Antibody variants against a RelE/StbE family toxin

The target is a RelE/StbE family addiction module toxin from Spirochaetales.

Target sequence: MYTIKLTQIAAEFIAKLDNKSQQQVLQKIEVLKEYPLKVGKPLKGNLQDYRSIRAVGQRYRIIYQVKENEIEVIIVAVGIRRDGDKKRDIYELMKKYLKIGLLPQ

Starting antibody Fv, each chain numbered sequentially: VH: EVQLVQSGAEVKEPGSSVKVSCKASGGTLRYHASSWVRQAPGQGLEWMGVINLLFGRLNYAQKFQGRVTITADESTTTVYMELSSLRSDDTALYYCARDPQFDNGKPDDDNNYAPWGQGTLVTVSS VL: AIRMTQSPSSLSASVGDRVTITCRASQSVFNILNWYQQKPGKAPKVLIYGADNLMSGVPSRFSGSGSGTDFTLTISRLQPEDFATYYCQQILGSDYSFGGGTKVEIK

Backbone model:
């Protein structure tokens, strides 16, 4: 089973959710302990080292990275999926975070 | 290294309010989570709330919801905590503190410390 | 809120002893747990962040371990200056909480 670690970015987003959504996101994160490479989808382009799963229906994305040698899953970010909204869309925010060095390597 | 310098001790009457300041001398506020924590005489630590300007986050412990207000002034690098409707069991030492960051990246070297203020004694007369 | 149960509430040990302090969370907090030391009359200071990361300047005899619900602070060779009260704190979500503390007394 994989050990799950959260980044500050992920923890900060989770902290802003209402209690019900917060618990649903945390429960979905727990799913990544067993089969993190089978659940979720790989991302593309400059995000190709990351994977995502959905939470609270299709409202949120949990972006994660699998460290196979360490048997760890890093929850890199949590956010909304809002295609075409460069300010709120999680994938646009991830691209910004990469540019300014807020994501783990 | 940044230092958190708090305002001086206060003696308050029941039903009044207190506002404690916490100046981040030699640093900034934006990239740090700042918590308020109190400690009643002979007791443990009790978290009251947190502000993090970078992420636009403000949370209060449920026990203090409705009585506590945390604000920040970036121009003076000062965080404030105001507690209203004071009662005798609010007598405590009030600390401001920076929460440690738990990402593996290094933000800045002055951000890898999580200092605490010296504490502000608030005494509510019985 | 997530309840943190810290044990023991106090202990006495000799210089050179290995000391172990535990915290248990009422639900998983993943790696989001810190350890603090508070000496009498002083503000607390952070020893360990993110369960197992030593803060700069903290002696290597201090270590943290655990994830999820069960966490341990270990002092491998207790020194006279380690007389203090130790607290864990979870910082997951919107409602942080401290453990009740462990007072370590040097015999």
């Amino acid at each position: 089973m994989y050990t799950i670690k959260l980044t500050q970015i992920a923890a900060e987003f989770i902290a802003k959710l209402d209690n019900k959504s917060q618990q649903q996101v945390l429960q979905k994160i727990e799913v990544l302990k067993e089969y993190p490479l089978k659940v979720g989808k790989p991302l593309k382009g400059n995000l190709q080292d990351y994977r995502s799963i959905r939470a609270v229906g299709q409202r949120y994305r949990i972006i994660y990275q699998v460290k196979e040698n360490e048997i760890e899953v890093i929850i890199v970010a949590v956010g909304i999926r809002r295609d075409g909204d460069k300010k709120r869309d999680i994938y646009e925010l991830m691209k910004k975070y990469l540019k300014i060095g807020l994501l783990p390597q | 290294e940044v230092q958190l310098v708090q305002s001086g001790a206060e003696v308050k009457e029941p039903g009044s309010s207190v506002k404690v300041s916490c100046k981040a001398s030699g640093g900034t506020l934006r990239y740090h989570a700042s918590s308020w924590v109190r400690q009643a005489p002979g007791q443990g630590l009790e978290w009251m709330g947190v502000i993090n300007l970078l992420f636009g986050r403000l949370n209060y412990a449920q026990k203090f919801q409705g009585r506590v207000t945390i604000t920040a002034d970036e121009s003076t690098t000062t965080v404030y905590m105001e507690l209203s409707s004071l009662r005798s069991d609010d007598t405590a030492l009030y600390y401001c503190a920076r929460d440690p960051q738990f990402d593996n990246g290094k933000p800045d070297d002055d951000n890898n410390y999580a200092p605490w203020g010296q504490g502000t004694l608030v005494t509510v007369s019985s | 809120a997530i309840r943190m149960t810290q044990s023991p509430s106090s202990l006495s040990a000799s210089v050179g002893d290995r000391v172990t302090i535990t915290c248990r969370a009422s639900q998983s907090v993943f790696n989001i747990l810190n350890w603090y030391q508070q000496k009498p009359g002083k503000a607390p200071k952070v020893l360990i962040y993110g369960a197992d990361n030593l803060m700069s300047g903290v002696p290597s005899r201090f270590s943290g371990s655990g994830s999820g619900t069960d966490f341990t602070l270990t002092i491998s060779r207790l020194q006279p200056e380690d007389f203090a009260t130790y607290y864990c704190q979870q910082i997951l979500g919107s409602d942080y909480s401290f453990g009740g503390g462990t007072k370590v007394e040097i015999k």

All structures here are computed, so every effect on binding is a prediction rather than a measurement.

The first variant carries heavy-chain p.Tyr31Arg, at a CDR-H1 position with no steady target contact. Predicted binding is improved, and this design becomes the template. Arg31 finds no steady partner either, although light-chain Ser94 now lies against target Ala15 and hydrogen-bonds to target Gln22. The benefit may be indirect, as the contacts at the swapped position do not explain it.

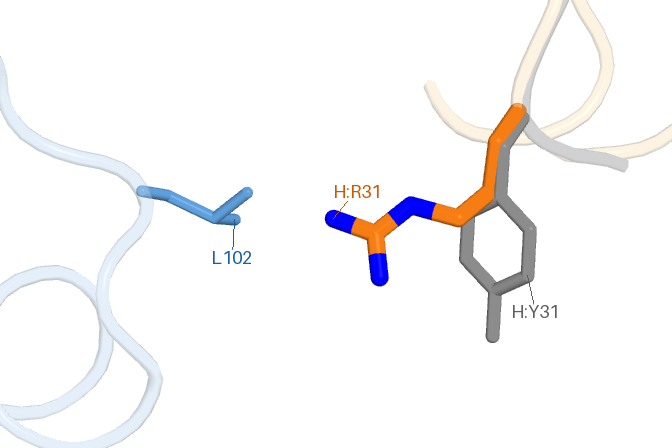
Heavy-chain p.Tyr31Arg near target Leu102, with the old side chain gray, the new one orange and the target blue. These views use one predicted model apiece and draw its polar contacts as dashes; the text goes by what most predictions agree on, which may be fewer bonds.

Light-chain p.Tyr96Lys replaces a CDR-L3 tyrosine that has no stable hold on the target. Predicted binding is reduced. Lys96 makes no lasting contact, and light-chain Ser94 trades its contacts with target Ala15 and Gln22 for a hydrogen bond to the Ala15 backbone. Light-chain Ser28 also loses its hydrogen bond to target Glu30. The ring may help support the loop.

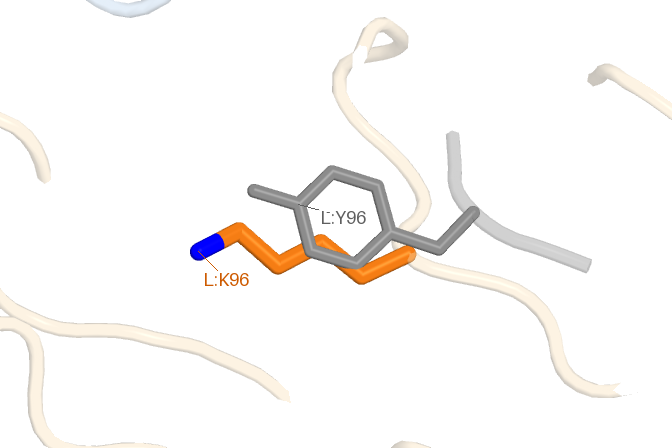
Light-chain p.Tyr96Lys, with no target residue close enough to draw.

Heavy-chain p.Arg31His, p.Phe102Trp and p.Asn104Asp are combined with light-chain p.Leu92Asp. In the template, heavy-chain Phe102 of CDR-H3 rests on target Thr7, Gln8 and Ala11, light-chain Leu92 meets target Leu26, and the other two have no steady contact. Predicted binding is greatly reduced, and the complex cannot be modeled reliably. A carboxylate beside target Leu26 or a larger ring in CDR-H3 could be costly, but the swaps cannot be separated.

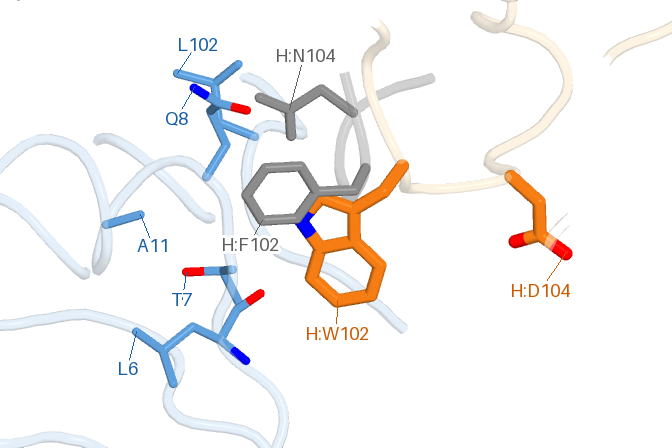
Heavy-chain p.Phe102Trp and p.Asn104Asp laid onto the template pose, near target Thr7, Gln8, Ala11 and Leu102.

Light-chain p.Asp95Pro changes a CDR-L3 residue that makes no consistent target contact. The result is reduced predicted binding. Pro95 also stays off the target, while neighboring Ser94 loses target Ala15 and Gln22. Proline restricts the backbone, which plausibly disturbs how the loop presents that serine.

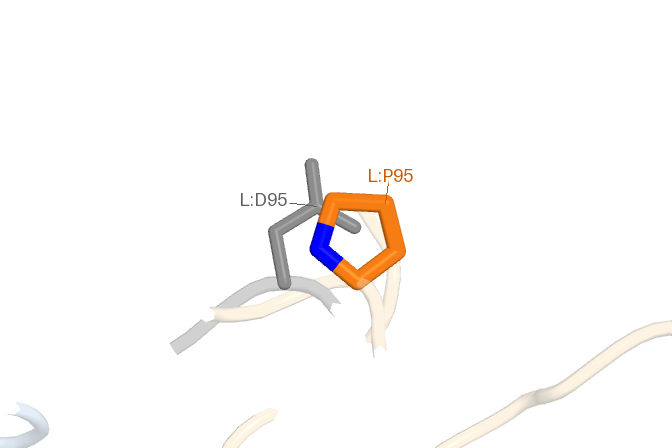
Light-chain p.Asp95Pro, with no target residue within drawing range.

The next variant joins heavy-chain p.Arg31Ala, p.Arg57Ser and p.Lys106Thr to light-chain p.Asn31Asp. Heavy-chain Arg57 of CDR-H2 forms a salt bridge with target Glu12 and lies along Ala15 and Lys16, while heavy-chain Arg31 and Lys106 lack steady partners. Light-chain Asn31 touches target Lys5 and hydrogen-bonds to the Leu6 backbone. Predicted binding is sharply reduced, with no dependable pose. Serine cannot form the salt bridge, and aspartate lacks asparagine's side-chain hydrogen-bond donor, so either loss could contribute.

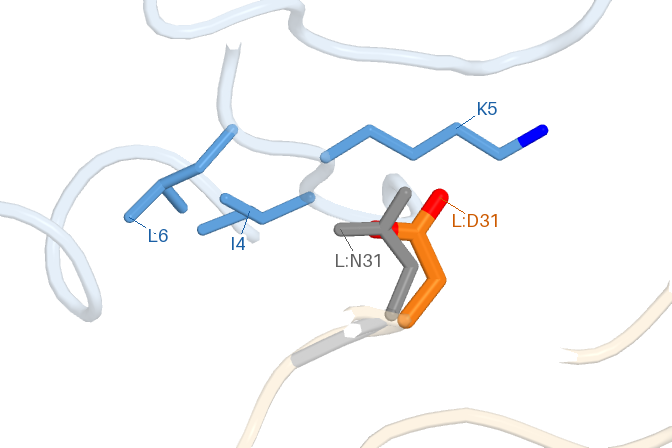
Light-chain p.Asn31Asp laid onto the template pose, beside target Ile4, Lys5 and Leu6.

Heavy-chain p.Asp103Ser comes with light-chain p.Phe30Tyr and p.Asn31Arg. Heavy-chain Asp103 only grazes target Thr7 and Gln8. In CDR-L1, Phe30 sits among target Ile4, Leu6, Leu26, Ile29 and Glu30, and Asn31 holds the target Leu6 backbone. Predicted binding is much reduced. Heavy-chain Ser103 stays marginal, and light-chain Tyr30 hydrogen-bonds to target Glu30 but loses Ile29. Light-chain Arg31 reaches target Thr3 and gives up the backbone bond, while light-chain Ser28, Leu92 and Ser94 also lose contacts. The missing bond to the target strand is a plausible cause, though it is not isolated.

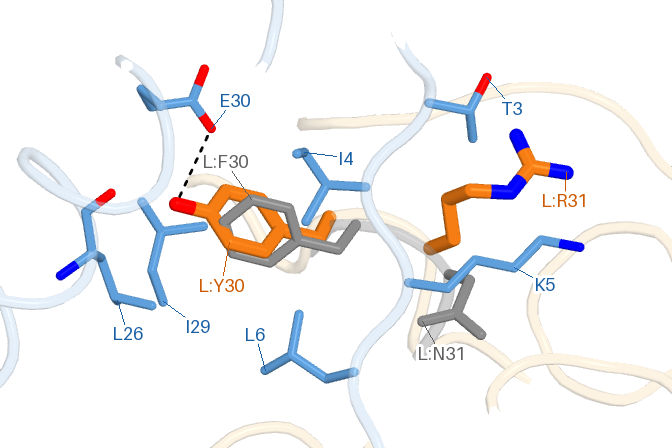
Light-chain p.Phe30Tyr and p.Asn31Arg with target Thr3, Ile4, Lys5, Leu6, Leu26, Ile29 and Glu30.

Heavy-chain p.Phe55Ser replaces a CDR-H2 ring that covers target Ile9 and Glu12, at a residue whose backbone hydrogen-bonds to target Lys16. Here predicted binding is reduced. Ser55 keeps the backbone bond and adds a hydrogen bond to target Glu12, but no longer reaches Ile9. A small polar group apparently cannot make up for a large nonpolar side chain on this helix.

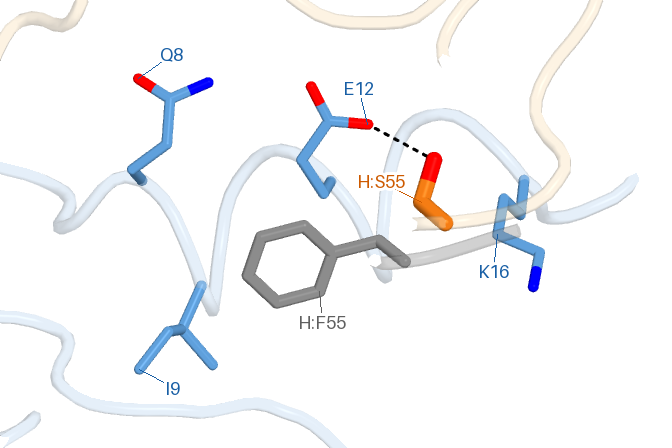
Heavy-chain p.Phe55Ser beside target Ile9, Glu12 and Lys16.

Heavy-chain p.Gly56Tyr is tried with light-chain p.Phe30Ile and p.Ser94Thr. Heavy-chain Gly56 brushes target Lys16, light-chain Phe30 occupies the patch around target Leu6 and Leu26, and light-chain Ser94 contacts target Ala15 and Gln22. Predicted binding is strongly reduced. Heavy-chain Tyr56 finds no steady partner. Light-chain Ile30 keeps the hydrophobic contacts but loses target Glu30, and Thr94 keeps target Ala15 without the Gln22 bond. Isoleucine may fill the patch less well, or the loss of glycine may strain CDR-H2.

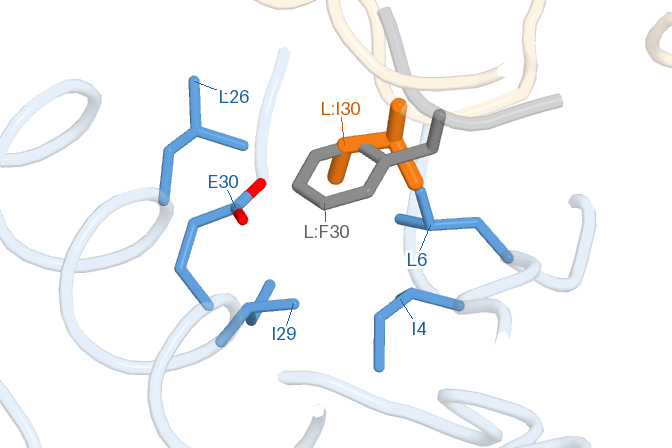
Light-chain p.Phe30Ile among target Ile4, Leu6, Leu26, Ile29 and Glu30.

Heavy-chain p.Arg57Tyr and p.Phe102Asn accompany light-chain p.Ser94Gln. The old residues supply, respectively, the salt bridge to target Glu12, the ring against target Thr7, Gln8 and Ala11, and contacts with target Ala15 and Gln22. Together the swaps leave predicted binding greatly reduced. Heavy-chain Tyr57 stays on the helix and hydrogen-bonds to target Glu12. The heavy-chain Asn102 backbone bonds to target Gln8, and light-chain Gln94 bonds to the target Leu17 backbone. These hydrogen bonds seem a poor exchange for a charge pair and aromatic packing.

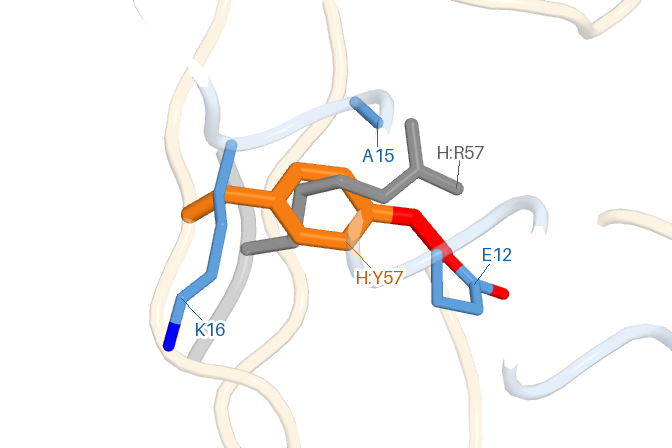
Heavy-chain p.Arg57Tyr along target Glu12, Ala15 and Lys16.

Heavy-chain p.Leu58Thr is combined with light-chain p.Phe30Tyr and p.Ile32Leu. Heavy-chain Leu58 has no steady contact, light-chain Phe30 sits in its patch beside target Glu30, and light-chain Ile32 touches target Leu6. Predicted binding is improved, and all three swaps enter the template. Heavy-chain Thr58 stays off the target, and light-chain Leu32 retains target Leu6. Light-chain Tyr30 keeps all the ring's contacts and adds a hydrogen bond to target Glu30, which light-chain Ser28 releases. Heavy-chain Arg57 loses packing against target Glu12 but keeps the salt bridge, and light-chain Ser94 loosens from target Ala15.

Tyrosine suits a greasy patch with an acidic rim, although it cannot take sole credit. Its presence here makes light-chain p.Asn31Arg a stronger suspect in the earlier tyrosine variant.

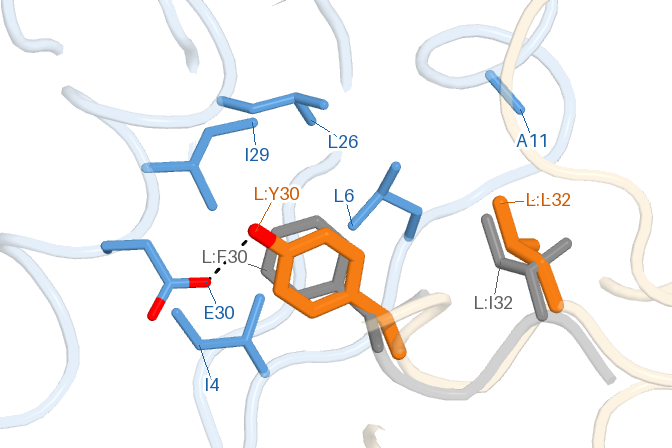
Light-chain p.Phe30Tyr and p.Ile32Leu with target Ile4, Leu6, Ala11, Leu26, Ile29 and Glu30.

Light-chain p.Gly93Ile adds a side chain where CDR-L3 just skims target Ala15 and Gln22. Predicted binding is essentially unchanged, and the swap is not kept. Ile93 settles against target Gln22, but a nonpolar contact with this polar residue appears to offer little.

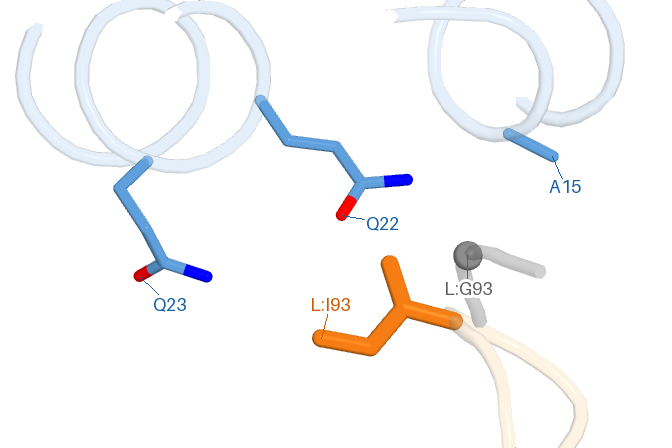
Light-chain p.Gly93Ile near target Ala15, Gln22 and Gln23.

Heavy-chain p.Phe55Tyr, p.Arg57Leu and p.Asn104Ala are paired with light-chain p.Tyr30Leu. Heavy-chain Phe55 and Arg57 hold the target helix around Glu12, heavy-chain Asn104 lightly touches target Gly101 through Pro104, and light-chain Tyr30 bonds to target Glu30 from its hydrophobic patch. Predicted binding is severely reduced, and the pose becomes uncertain. Leucine can supply neither the salt bridge nor the hydroxyl, so both chains may lose an anchor.

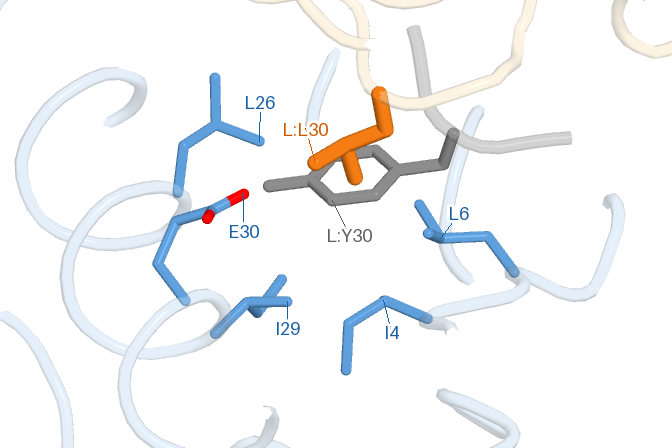
Light-chain p.Tyr30Leu with target Ile4, Leu6, Leu26, Ile29 and Glu30.

Another variant carries heavy-chain p.Arg31Lys, p.Phe55Met and p.Asp103Trp with light-chain p.Ser94Asp. Heavy-chain Phe55 covers target Ile9 and Glu12, Arg31 grazes target Leu102, and Asp103 has no steady partner. Light-chain Ser94 sits loosely by target Ala15 and Gln22. Predicted binding is about unchanged, so the template stands. Heavy-chain Met55 loses target Ile9 but keeps Glu12 and the Lys16 bond, the other new residues make faint contact at most, and light-chain Leu32 gains target Ala11. Methionine may preserve nonpolar bulk that serine lacked, though compensation by the other swaps is possible.

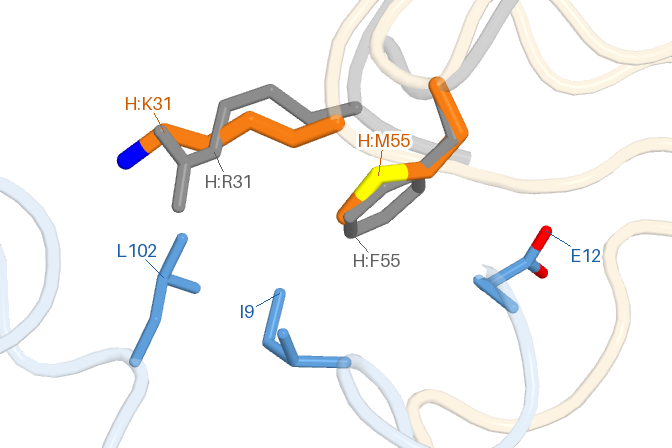
Heavy-chain p.Phe55Met and p.Arg31Lys near target Ile9, Glu12 and Leu102.

Heavy-chain p.Asp103Ser is now tested alone, with Asp103 making no steady target contact. It leaves predicted binding effectively unchanged and is not carried forward. Ser103 has no steady partner either, suggesting that this swap contributed little to the earlier loss that included it.

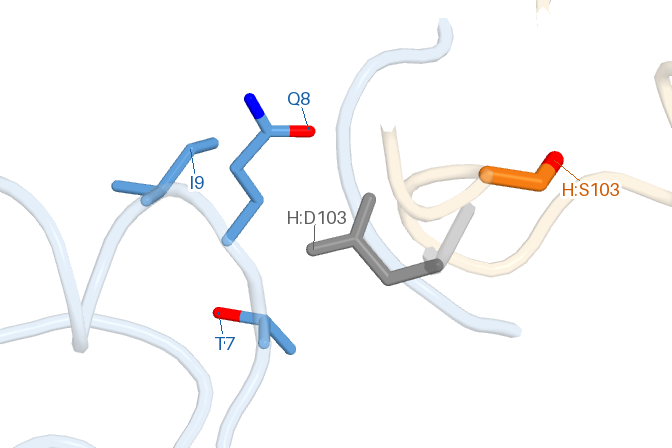
Heavy-chain p.Asp103Ser near target Thr7, Gln8 and Ile9.

Heavy-chain p.Asn52Val, p.Asp99Val and p.Gln101Leu come with light-chain p.Ser94Thr. Heavy-chain Asn52 touches and hydrogen-bonds to target Glu12, Asp99 lacks steady contact, and Gln101 brushes target Gln8. Light-chain Ser94 remains marginal near target Ala15 and Gln22. Predicted binding is improved, making this the new template. The pose shifts, with heavy-chain Val52 and Leu101 against target Glu12, heavy-chain Val99 against target Gln8, and light-chain Thr94 against target Ala15. Heavy-chain Phe55 gains packing on target Phe13 and Lys16, and heavy-chain Arg31 on target Leu102. Heavy-chain Phe102 leaves target Gln8, and light-chain Leu92 leaves target Leu26.

Glutamate and glutamine have nonpolar stems, and covering these while heavy-chain Arg57 still pairs with the Glu12 charge may seat the helix better. The gain belongs to the swaps as a group.

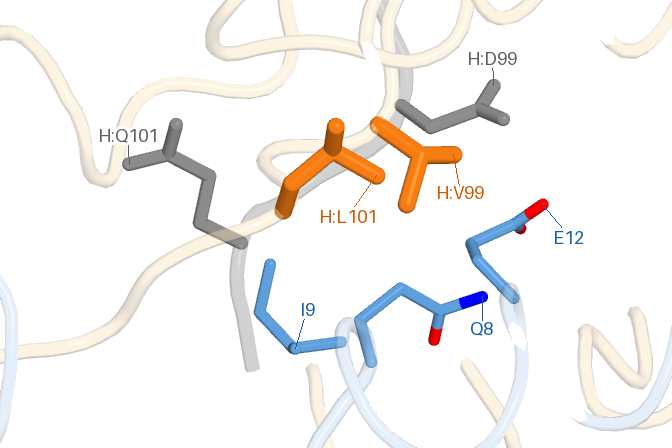
Heavy-chain p.Gln101Leu and p.Asp99Val by target Gln8, Ile9 and Glu12, with the old binder laid onto the new pose.

Light-chain p.Tyr30Glu, p.Leu32Phe, p.Ile91Gln and p.Thr94Met are made together. Tyr30 bonds to target Glu30 from the hydrophobic patch, and Leu32 touches target Leu6. Ile91 lies against target Gln8 and bonds to it through its backbone, while Thr94 meets target Ala15. Predicted binding is greatly reduced, and no trustworthy pose emerges. Glutamate would put a negative charge among hydrophobic residues and next to another acid, one likely liability among several.

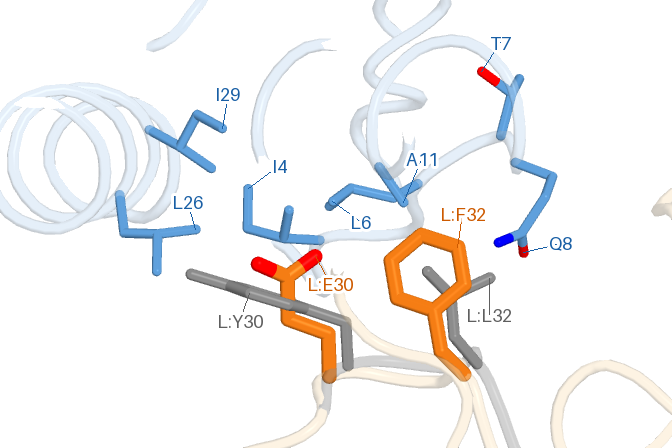
Light-chain p.Tyr30Glu and p.Leu32Phe laid onto the template pose, near target Ile4, Leu6, Ala11, Leu26 and Ile29.

Heavy-chain p.Arg57Trp joins light-chain p.Tyr30Arg, p.Leu32His and p.Ile91His. The heavy-chain arginine pairs with target Glu12, and the light-chain residues cover the target Ile4 and Leu6 patch and Gln8. Predicted binding is heavily reduced, leaving the antibody's placement unresolved. Removing the salt bridge while putting polar groups on a nonpolar surface probably weakens both sides of the interface.

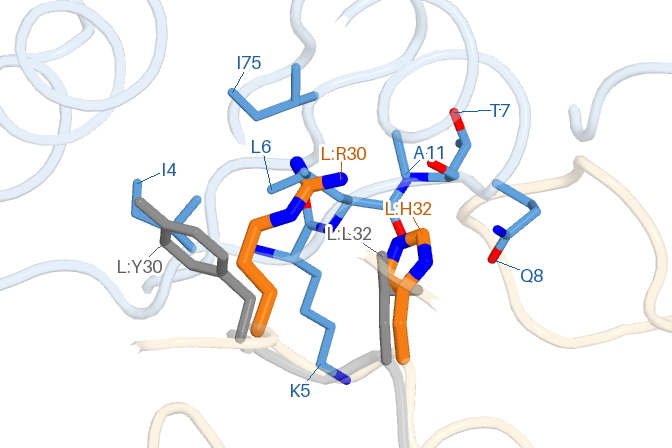
Light-chain p.Tyr30Arg and p.Leu32His laid onto the template pose, near target Ile4, Lys5, Leu6 and Ala11.

Heavy-chain p.Val52Leu and p.Leu101Ile are combined with light-chain p.Tyr30Trp. Both heavy-chain residues rest on target Glu12, and light-chain Tyr30 bonds to target Glu30. Predicted binding is much reduced. Heavy-chain Leu52 stays on target Glu12, while Ile101 moves to target Gln8. Light-chain Trp30 reaches target Leu26 but loses Glu30. Heavy-chain Phe55 loses packing on target Phe13 and Lys16, and heavy-chain Arg57 on target Ala15. Heavy-chain Phe102 gains target Lys5 and Gln8, and light-chain Asp52 forms a salt bridge with target Lys5, evidently without making up the loss. Side-chain shape seems to matter even among hydrophobic residues.

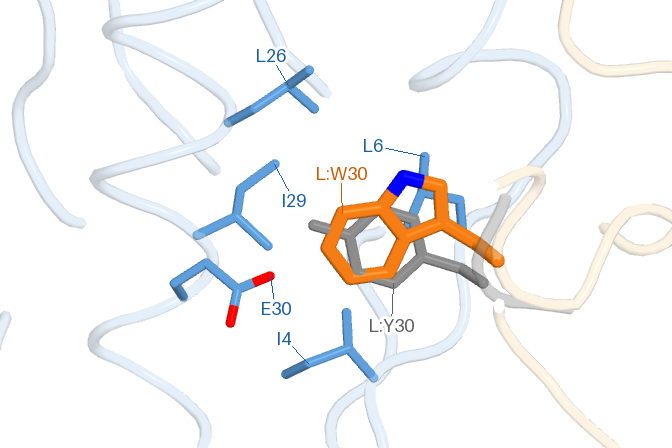
Light-chain p.Tyr30Trp among target Ile4, Leu6, Leu26, Ile29 and Glu30.

The best design carries heavy-chain p.Tyr31Arg, p.Asn52Val, p.Leu58Thr, p.Asp99Val and p.Gln101Leu, with light-chain p.Phe30Tyr, p.Ile32Leu and p.Ser94Thr. Its predicted binding is greatly improved over the start, and its interface is modeled with confidence.

Final sequence: VH: EVQLVQSGAEVKEPGSSVKVSCKASGGTLRRHASSWVRQAPGQGLEWMGVIVLLFGRTNYAQKFQGRVTITADESTTTVYMELSSLRSDDTALYYCARVPLFDNGKPDDDNNYAPWGQGTLVTVSS VL: AIRMTQSPSSLSASVGDRVTITCRASQSVYNLLNWYQQKPGKAPKVLIYGADNLMSGVPSRFSGSGSGTDFTLTISRLQPEDFATYYCQQILGTDYSFGGGTKVEIK

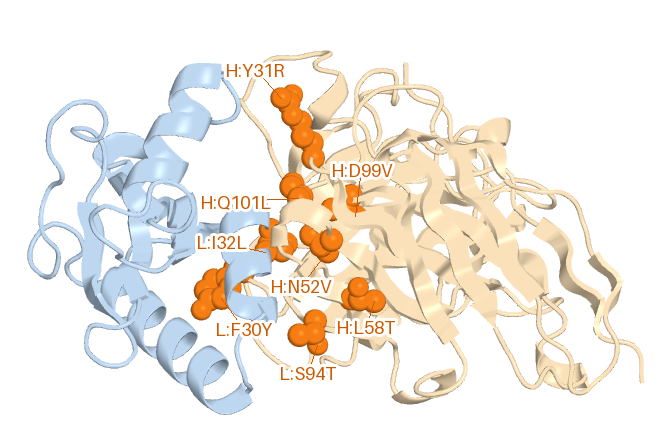
The whole final complex, with the target pale blue, the antibody pale orange and side chains that differ from the start as orange spheres.

On the target helix from Gln8 to Lys16, the predictions favor nonpolar cover combined with polar partners for Glu12. Heavy-chain Val52, Val99 and Leu101 provide the cover, along with a large hydrophobic residue at heavy-chain 55 and light-chain Ile91 and Thr94. Heavy-chain Arg57 supplies the salt bridge, and light-chain Tyr96 a hydrogen bond. Beside the helix, heavy-chain Phe102 meets target Ile9, Tyr97 and Leu102, while heavy-chain Arg31 and Asn104 engage the target's C-terminal loop.

At the target patch of Ile4, Leu6 and Ile29, they favor light-chain Tyr30 with its hydroxyl on target Glu30, an aliphatic residue at light-chain 32, and light-chain Asn31 bonded to the target Leu6 backbone.

Single swaps argue against serine at heavy-chain 55, proline at light-chain 95 and lysine at light-chain 96. Combined swaps suggest, less directly, avoiding any replacement of heavy-chain Arg57 or Phe102 or light-chain Asn31, and anything but tyrosine or phenylalanine at light-chain 30.